Scientist: The target is a LuxR-family two-component transcriptional regulator from Loktanella salsilacus.

Target sequence: MNAMTKFPQEISGLSGKRILAIDDHALFCDIIIYNLSTYGASVDSANTSEEACRKIDALPDFDLILLDYYMPNASNFDNFYKIKNAAPDAPIAFLTSSESLNMPSKANLLGASGFISKSIRPSGFIDAVGIMLAGGRFFEDTSHHANNNVKQFRCLTPREFDVLALLCEGHSNKKLGEFLSIAEATVKVHLKSIFLKIEARSRSHACMIAKDLELV

Starting minibinder sequence: SEKERQERRAELYLALRMGYAVQRFERKMRGAPGASPEERRRIGEEFREALQRADRKHEEEMRAIREA

Structure prediction before any mutation:
């Protein structure tokens, strides 16, 4: 017997983990329950986001939440934000039948921990779940991409959005510091970070970009 | 290539629009802990509309890049 591992459950990192699967198709939930339970996970399911929220409220210690993309409108992600607010500390991964070219990128931008095709092989599914249970991110990408790990998410932080909005109201760096209760030097650091992230060449260019993107 | 550069900018803009929409949604949901179902629905509709606008703008930008 291999001295490093004795059981598949111990290798995958799923043993003893609690997972919630959310899908309005009961058959798919049964498949998820079966596959993950084989590796020692405790899996619960819900057919609506309302049912899911009730289960989260009753037992709030889910280690991973798997959310069917079919349930939310592709453009809205309504169910994602309901679940994220109910379980802010739990990683959320989307499941999908691979019907949209931009879905993995949108899921990543929303702060999901993963995006998994429902056509993934069972071993790949277990690996993806294990990665996310360990605090990692898994985004199955069907398009061309470099093998340099997860695509970097480039988004302004909430504070950076606040700084950008105040900047576009015409306030000086000193005034920005007063509004935000930070030193002017700290404002300059934020502005440098913002300009790099939105590729602005100047203060006026940053405001033009922000206006064009409807960030203000 | 120029097309690749334009596509990367379109992805950046999608990221910025969606990130802002998420931030606004989260702030509104945190600011309304006792909100009625109707108020939460309205906040959700505004979020969905913001995501739809971001998606449409991205599609327009990508179409323009591909047709150039």
């Amino acid at each position: 017997m291999n001295a490093m591992t004795k059981f598949p459950q111990e290798i995958s990192g799923l043993s003893g983990k609690r997972i919630l699967a959310i899908d309005d198709h009961a058959l798919f939930c049964d498949i998820i329950i079966y596959n993950l339970s084989t590796y020692g996970a405790s899996v619960d399911s819900a057919n609506t986001s309302e049912e899911a929220c009730r289960k989260i409220d009753a037992l709030p210690d889910f280690d991973l939440i798997l959310l069917d993309y079919y349930m939310p409108n592709a453009s809205n992600f309504d169910n994602f934000y309901k679940i994220k607010n109910a379980a802010p500390d739990a990683p959320i991964a989307f499941l999908t039948s691979s019907e949209s070219l931009n879905m993995p990128s949108k899921a990543n931008l929303l702060g999901a921990s993963g995006f998994i095709s429902k056509s993934i092989r069972p071993s790949g599914f277990i690996d993806a779940v294990g990665i996310m249970l360990a605090g990692g991110r898994f985004f199955e990408d069907t398009s061309h991409h470099a093998n340099n790990n997860v695509k970097q998410f480039r988004c302004l932080t909430p504070r950076e959005f606040d700084v950008l909005a105040l900047l576009c109201e015409g306030h000086s760096n000193k005034k920005l510091g007063e509004f935000l209760s930070i030193a002017e030097a700290t404002v300059k650091v934020h502005l440098k970070s913002i300009f790099l992230k939105i590729e602005a060449r100047s203060r006026s260019h940053a405001c033009m970009i922000a206006k064009d993107l409807e960030l203000v | 290539s120029e097309k690749e550069r334009q596509e990367r900018r379109a992805e950046l803009y999608l990221a910025l629009r969606m990130g802002y929409a998420v931030q606004r949604f989260e702030r509104k949901m945190r600011g309304a802990p006792g909100a009625s179902p109707e108020e939460r629905r309205r906040i959700g509709e505004e979020f969905r509309e913001a995501l739809q606008r971001a998606d449409r703008k991205h599609e327009e930008e990508m179409r323009a890049i591909r047709e150039a």

Colleague: All structures and binding effects here are model predictions, not experimental findings.

Scientist: In the binder's first helix, R27 forms a salt bridge with target D162. Is R27K expected to increase affinity?

Colleague: No real change is expected, so the starting design remains the reference. Lysine keeps the charge but finds no steady partner, and binder R53 also loses its salt bridge to target E214. Neither pairing seems essential.

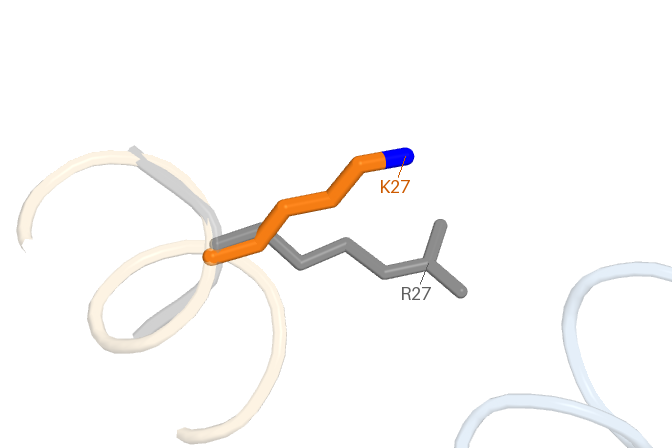
R27K, with the old binder overlaid on the new pose and no target residue close enough to draw; close-ups show old side chains in gray, new ones in orange and target residues in blue. Throughout, dashed lines are the polar contacts of just the one model drawn; only those that persist from model to model count as bonds in the text.

Scientist: D55, in the binder's second helix, pairs with target K106. Is the D55E mutant a predicted improvement?

Colleague: No, it's on par, and the reference stays. The longer glutamate gives up the salt bridge and rests against target F77, while binder A15 loses touch with target L109. The gains and losses may roughly cancel.

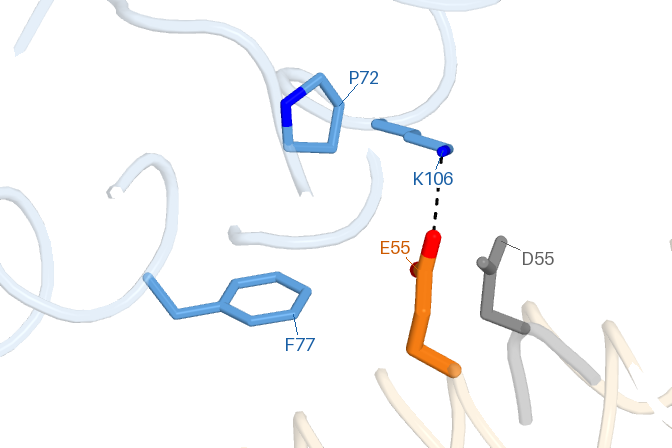
D55E beside target P72, F77 and K106.

Scientist: Take R17L, E26D and F47H together. Binder R17 lies against target L213, E26 grazes target K84, and F47, in the second helix, meets target Y81. Is that neutral for predicted binding?

Colleague: No, it's detrimental, and we keep the reference. The mutant has no reliable placement, so there are no new contacts to read. Swapping phenylalanine for polar histidine might weaken a hydrophobic contact, but any of the substitutions could be responsible.

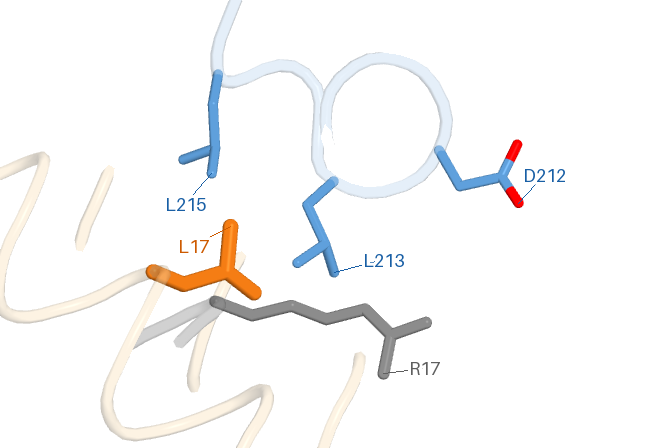
R17L near target D212, L213 and L215.

Scientist: Now combine R17L with R27F and E49D. The binder's arginines contact target L213 and D162, respectively, while E49 has no steady partner. Does this reduce predicted binding?

Colleague: Yes, sharply, so it is dropped. Again the pose is uncertain. Both mutants carrying R17L fare worse, which casts suspicion on it without isolating it. Here, phenylalanine also replaces a positive charge beside the target's acidic D162.

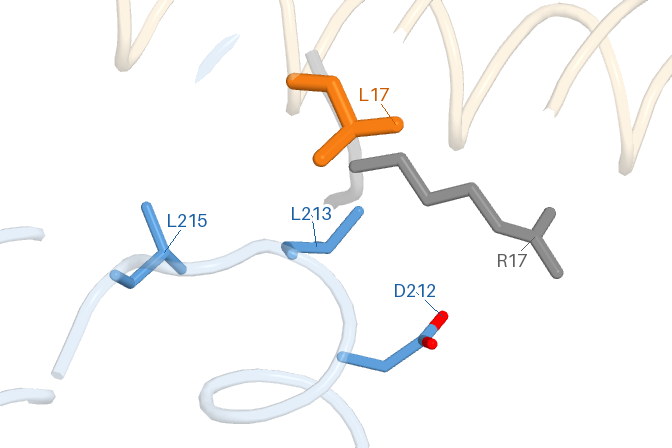
R17L with target D212, L213 and L215 around it.

Scientist: F25, in the binder's first helix, touches target Y81. How does F25Y affect the computed favourability of binding?

Colleague: It is essentially unaffected, and the reference stands. The binder shifts, the tyrosine has no lasting contact, and binder M18 leaves target L109. That aromatic pairing appears dispensable.

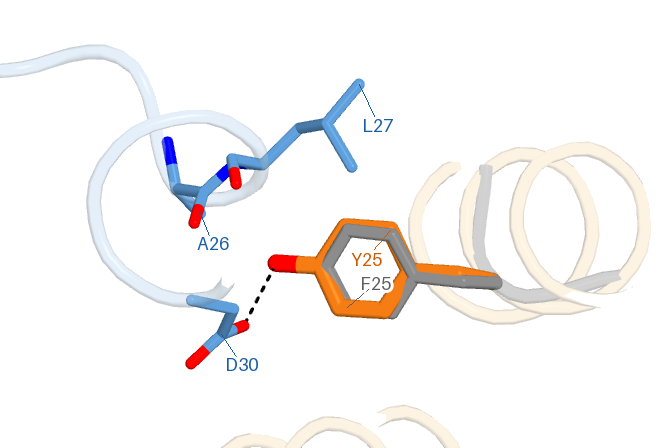
F25Y, with the old binder overlaid on the new pose, near target A26, L27 and D30.

Scientist: Binder L12 nestles against target I198 and E199, L16 against target L156, I198 and L213, and R48 makes a salt bridge with target D78. Are L12Y, L16I and R48Y together expected to increase affinity?

Colleague: No, a large decrease is expected, and the reference is unchanged. No trustworthy pose emerges. A bulky ring and a beta-branched side chain may fit poorly where the leucines sat, and tyrosine cannot keep the salt bridge. Those effects can't be separated.

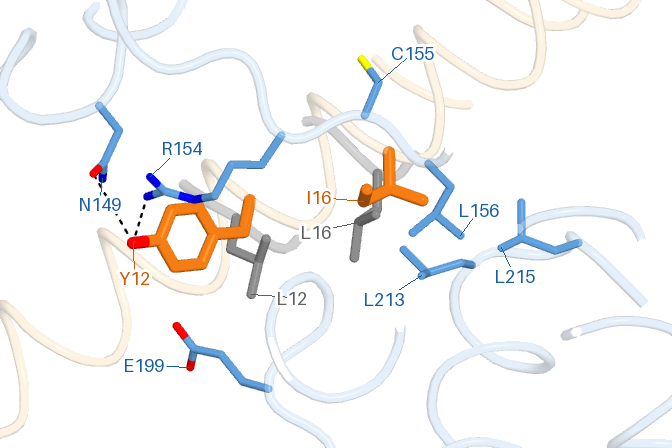
L16I and L12Y among target residues including L156, E199, L213 and L215.

Scientist: What about L12T, L14I and F47W? Binder L12 contacts target I198 and E199, L14 just brushes target L109, and F47 meets target Y81. Is this mutant predicted to improve on the reference?

Colleague: No, it's a step backward and is set aside. Its placement is uncertain too. Threonine offers less hydrophobic surface than leucine, both threonine and isoleucine suit helices less well, and tryptophan needs extra room. Any of these might contribute.

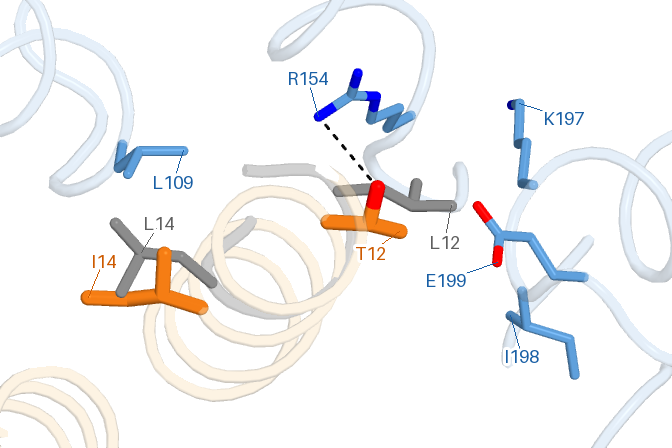
L12T and L14I near target L109, R154, K197, I198 and E199.

Scientist: H58, in the binder's second helix, only skims target N102. Is H58A neutral as far as predicted binding goes?

Colleague: Yes, neutral, so the reference stays. Alanine makes no steady contact, the pose moves, and binder M18 loses target L109. The histidine probably contributes little.

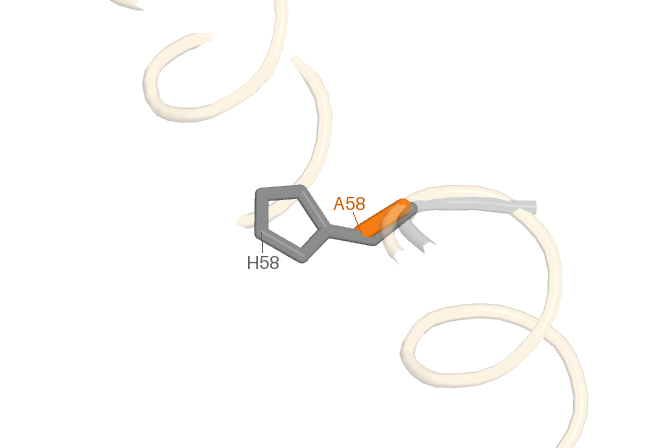
H58A, with the old binder overlaid on the new pose and no target residue near enough to show.

Scientist: Q23, in the binder's first helix, lies against target P158 and F161. Does Q23Y reduce predicted binding?

Colleague: No, it increases it greatly, and this mutant becomes the reference. Tyrosine keeps those partners and also reaches target D162, forming a hydrogen bond. Binder Y20 gains target E214, while A15 loses target L109. The ring likely covers the proline and phenylalanine better, with a polar tip that suits the neighbouring aspartate.

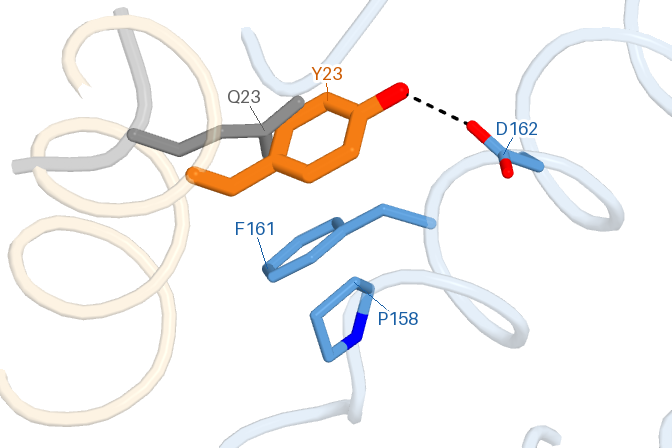
Q23Y with target P158, F161 and D162.

Scientist: Consider M18H, Y20H and D55E. Binder M18 now touches target F77, K106, L109 and L110. Y20 contacts target F161, E214 and L215, hydrogen-bonding to the L215 backbone, and D55 pairs with target K106. What happens to computed favourability?

Colleague: It is about the same, so these aren't carried forward. The pose shifts, and binder H18 and E55 have no steady partners. H20 retains target F161, L215 and the backbone bond. Binder L16 loses target L156, and R48 loses its packing with target D78 and Y81. The contacts don't explain why so many losses cost so little.

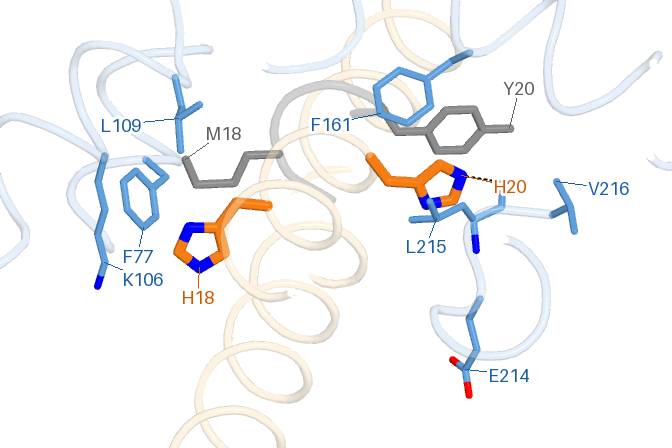
Y20H and M18H with target residues including F77, K106, L109, F161 and L215.

Scientist: G19, in the binder's first helix, makes only glancing contact with target F161. Is G19Q expected to increase affinity?

Colleague: No, a decrease is expected, and we keep the reference. Yet glutamine reaches target L109, C155 and F161 and hydrogen-bonds to the backbone of target L156, while binder Y20 loses target E214. The contacts don't account for the decline, though the added bulk may be awkward in this particular design.

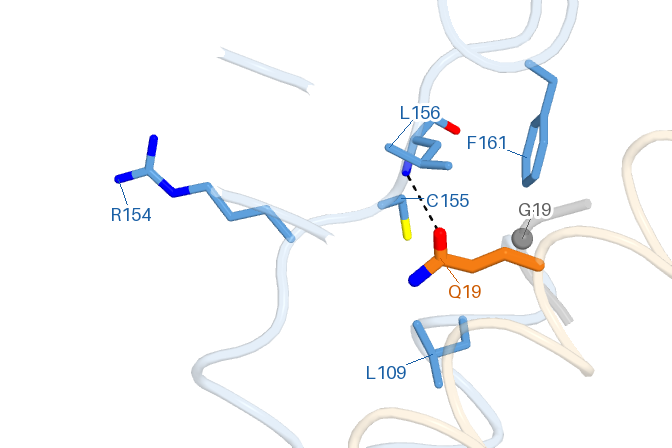
G19Q among target L109, R154, C155, L156 and F161.

Scientist: Take R8H, Y13N and M18H, all in the binder's first helix. R8 has no steady partner, Y13 touches target L213, and M18 contacts target F77, K106, L109 and L110. Is this a predicted improvement?

Colleague: Yes, an improvement, and it becomes the reference. H8 lies against target F153 and hydrogen-bonds to target E199, N13 keeps target L213, and H18 retains only target K106. Binder R9 trades a salt bridge with target E199 for a hydrogen bond to the target's I198 backbone. Binder A15 gains target L109 and F25 gains target N85, while L16 loses target L156 and Y20 loses its backbone bond. The new anchor at H8 is a plausible cause, but no substitution is isolated.

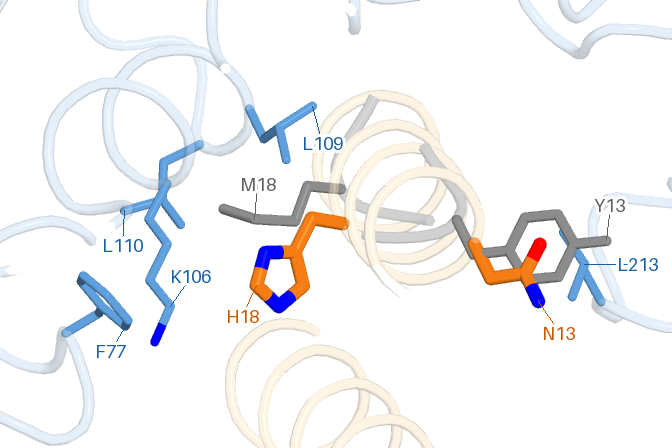
M18H and Y13N with target F77, K106, L109, L110 and L213.

Scientist: Binder N13 touches target L213, and Y23 covers target P158 and F161 while bonding to D162. Is N13L with Y23Q neutral for predicted binding?

Colleague: No, it's strongly detrimental, so the reference stands. The binder can't be placed with confidence. Undoing the tyrosine is the likely cause, given its earlier benefit on its own, although N13L may contribute.

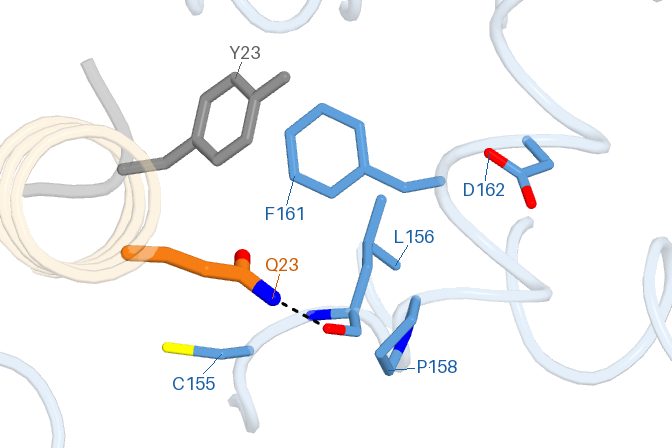
Y23Q near target C155, L156, P158, F161 and D162.

Scientist: Binder A15 contacts target L109 and F153, and G19 still only grazes target F161. Does A15S with G19Q reduce predicted binding?

Colleague: No, it increases it, and this mutant is the new reference. S15 keeps only target F153. Q19 meets target C155 and F161 and again bonds to the L156 backbone, while binder F25 loses target N85. Since G19Q alone was unfavourable earlier, its value may depend on context. Either A15S or the inherited R8H, Y13N and M18H could accommodate it, or the serine could supply the gain itself.

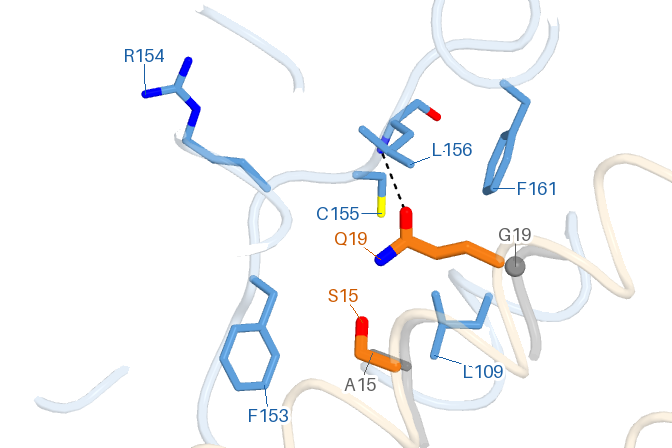
G19Q and A15S with target residues including L109, F153, C155, L156 and F161.

Scientist: Binder L16 sits against target I198 and L213, and R40 lightly touches target N85. How do L16R and R40Q affect computed favourability?

Colleague: It goes down steeply, with no dependable pose, and the reference is kept. Putting a charge into a hydrophobic patch is the likelier problem, as R40 had little contact to lose, but the pair isn't separated.

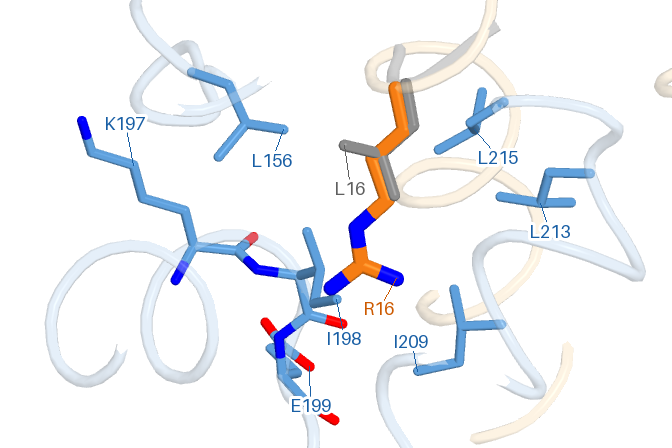
L16R, with the mutant overlaid on the earlier design's pose, among target residues including L156, I198, I209 and L213.

Scientist: Which design is best overall?

Colleague: The one carrying R8H, Y13N, A15S, M18H, G19Q and Q23Y. It is predicted to bind far better than the start, with a confidently modelled interface.

Final sequence: SEKERQEHRAELNLSLRHQYAVYRFERKMRGAPGASPEERRRIGEEFREALQRADRKHEEEMRAIREA

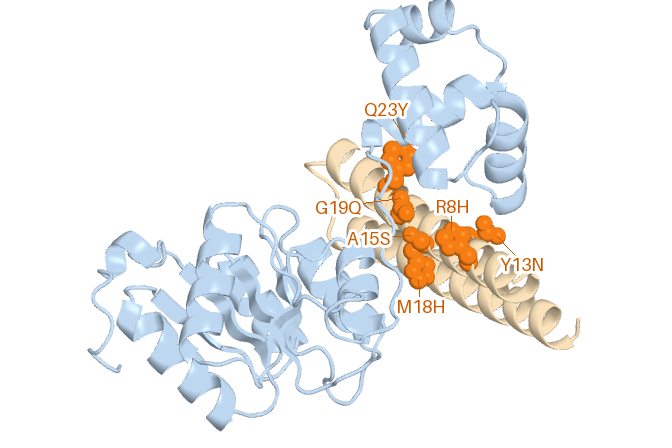
The whole final complex, with the target pale blue, the binder pale orange and side chains that differ from the start as orange spheres.

Scientist: So what does this target want from a binder?

Colleague: The predictions favor an interface carried mainly by the binder's first helix. The clearest preference is tyrosine at 23, covering target P158 and F161 and hydrogen-bonding to D162. They also favor leucines at binder positions 12 and 16, around target I198, and a ring at 20 against target F161 and L215. With less certainty, they favor polar anchors: binder H8 to target E199, R9 to the target's I198 and E199 backbone, and Q19 to its L156 backbone, that glutamine only alongside the other retained substitutions. In the second helix, F47 and L51 add hydrophobic contact with target L110 and F77, while the salt bridge from binder D55 seems optional.

They argue against losing Y23 or putting a charge at 16, and for caution in replacing binder L12, L16, R17 or F47, though those four changed only in combinations. Extra contacts alone don't guarantee better predicted binding.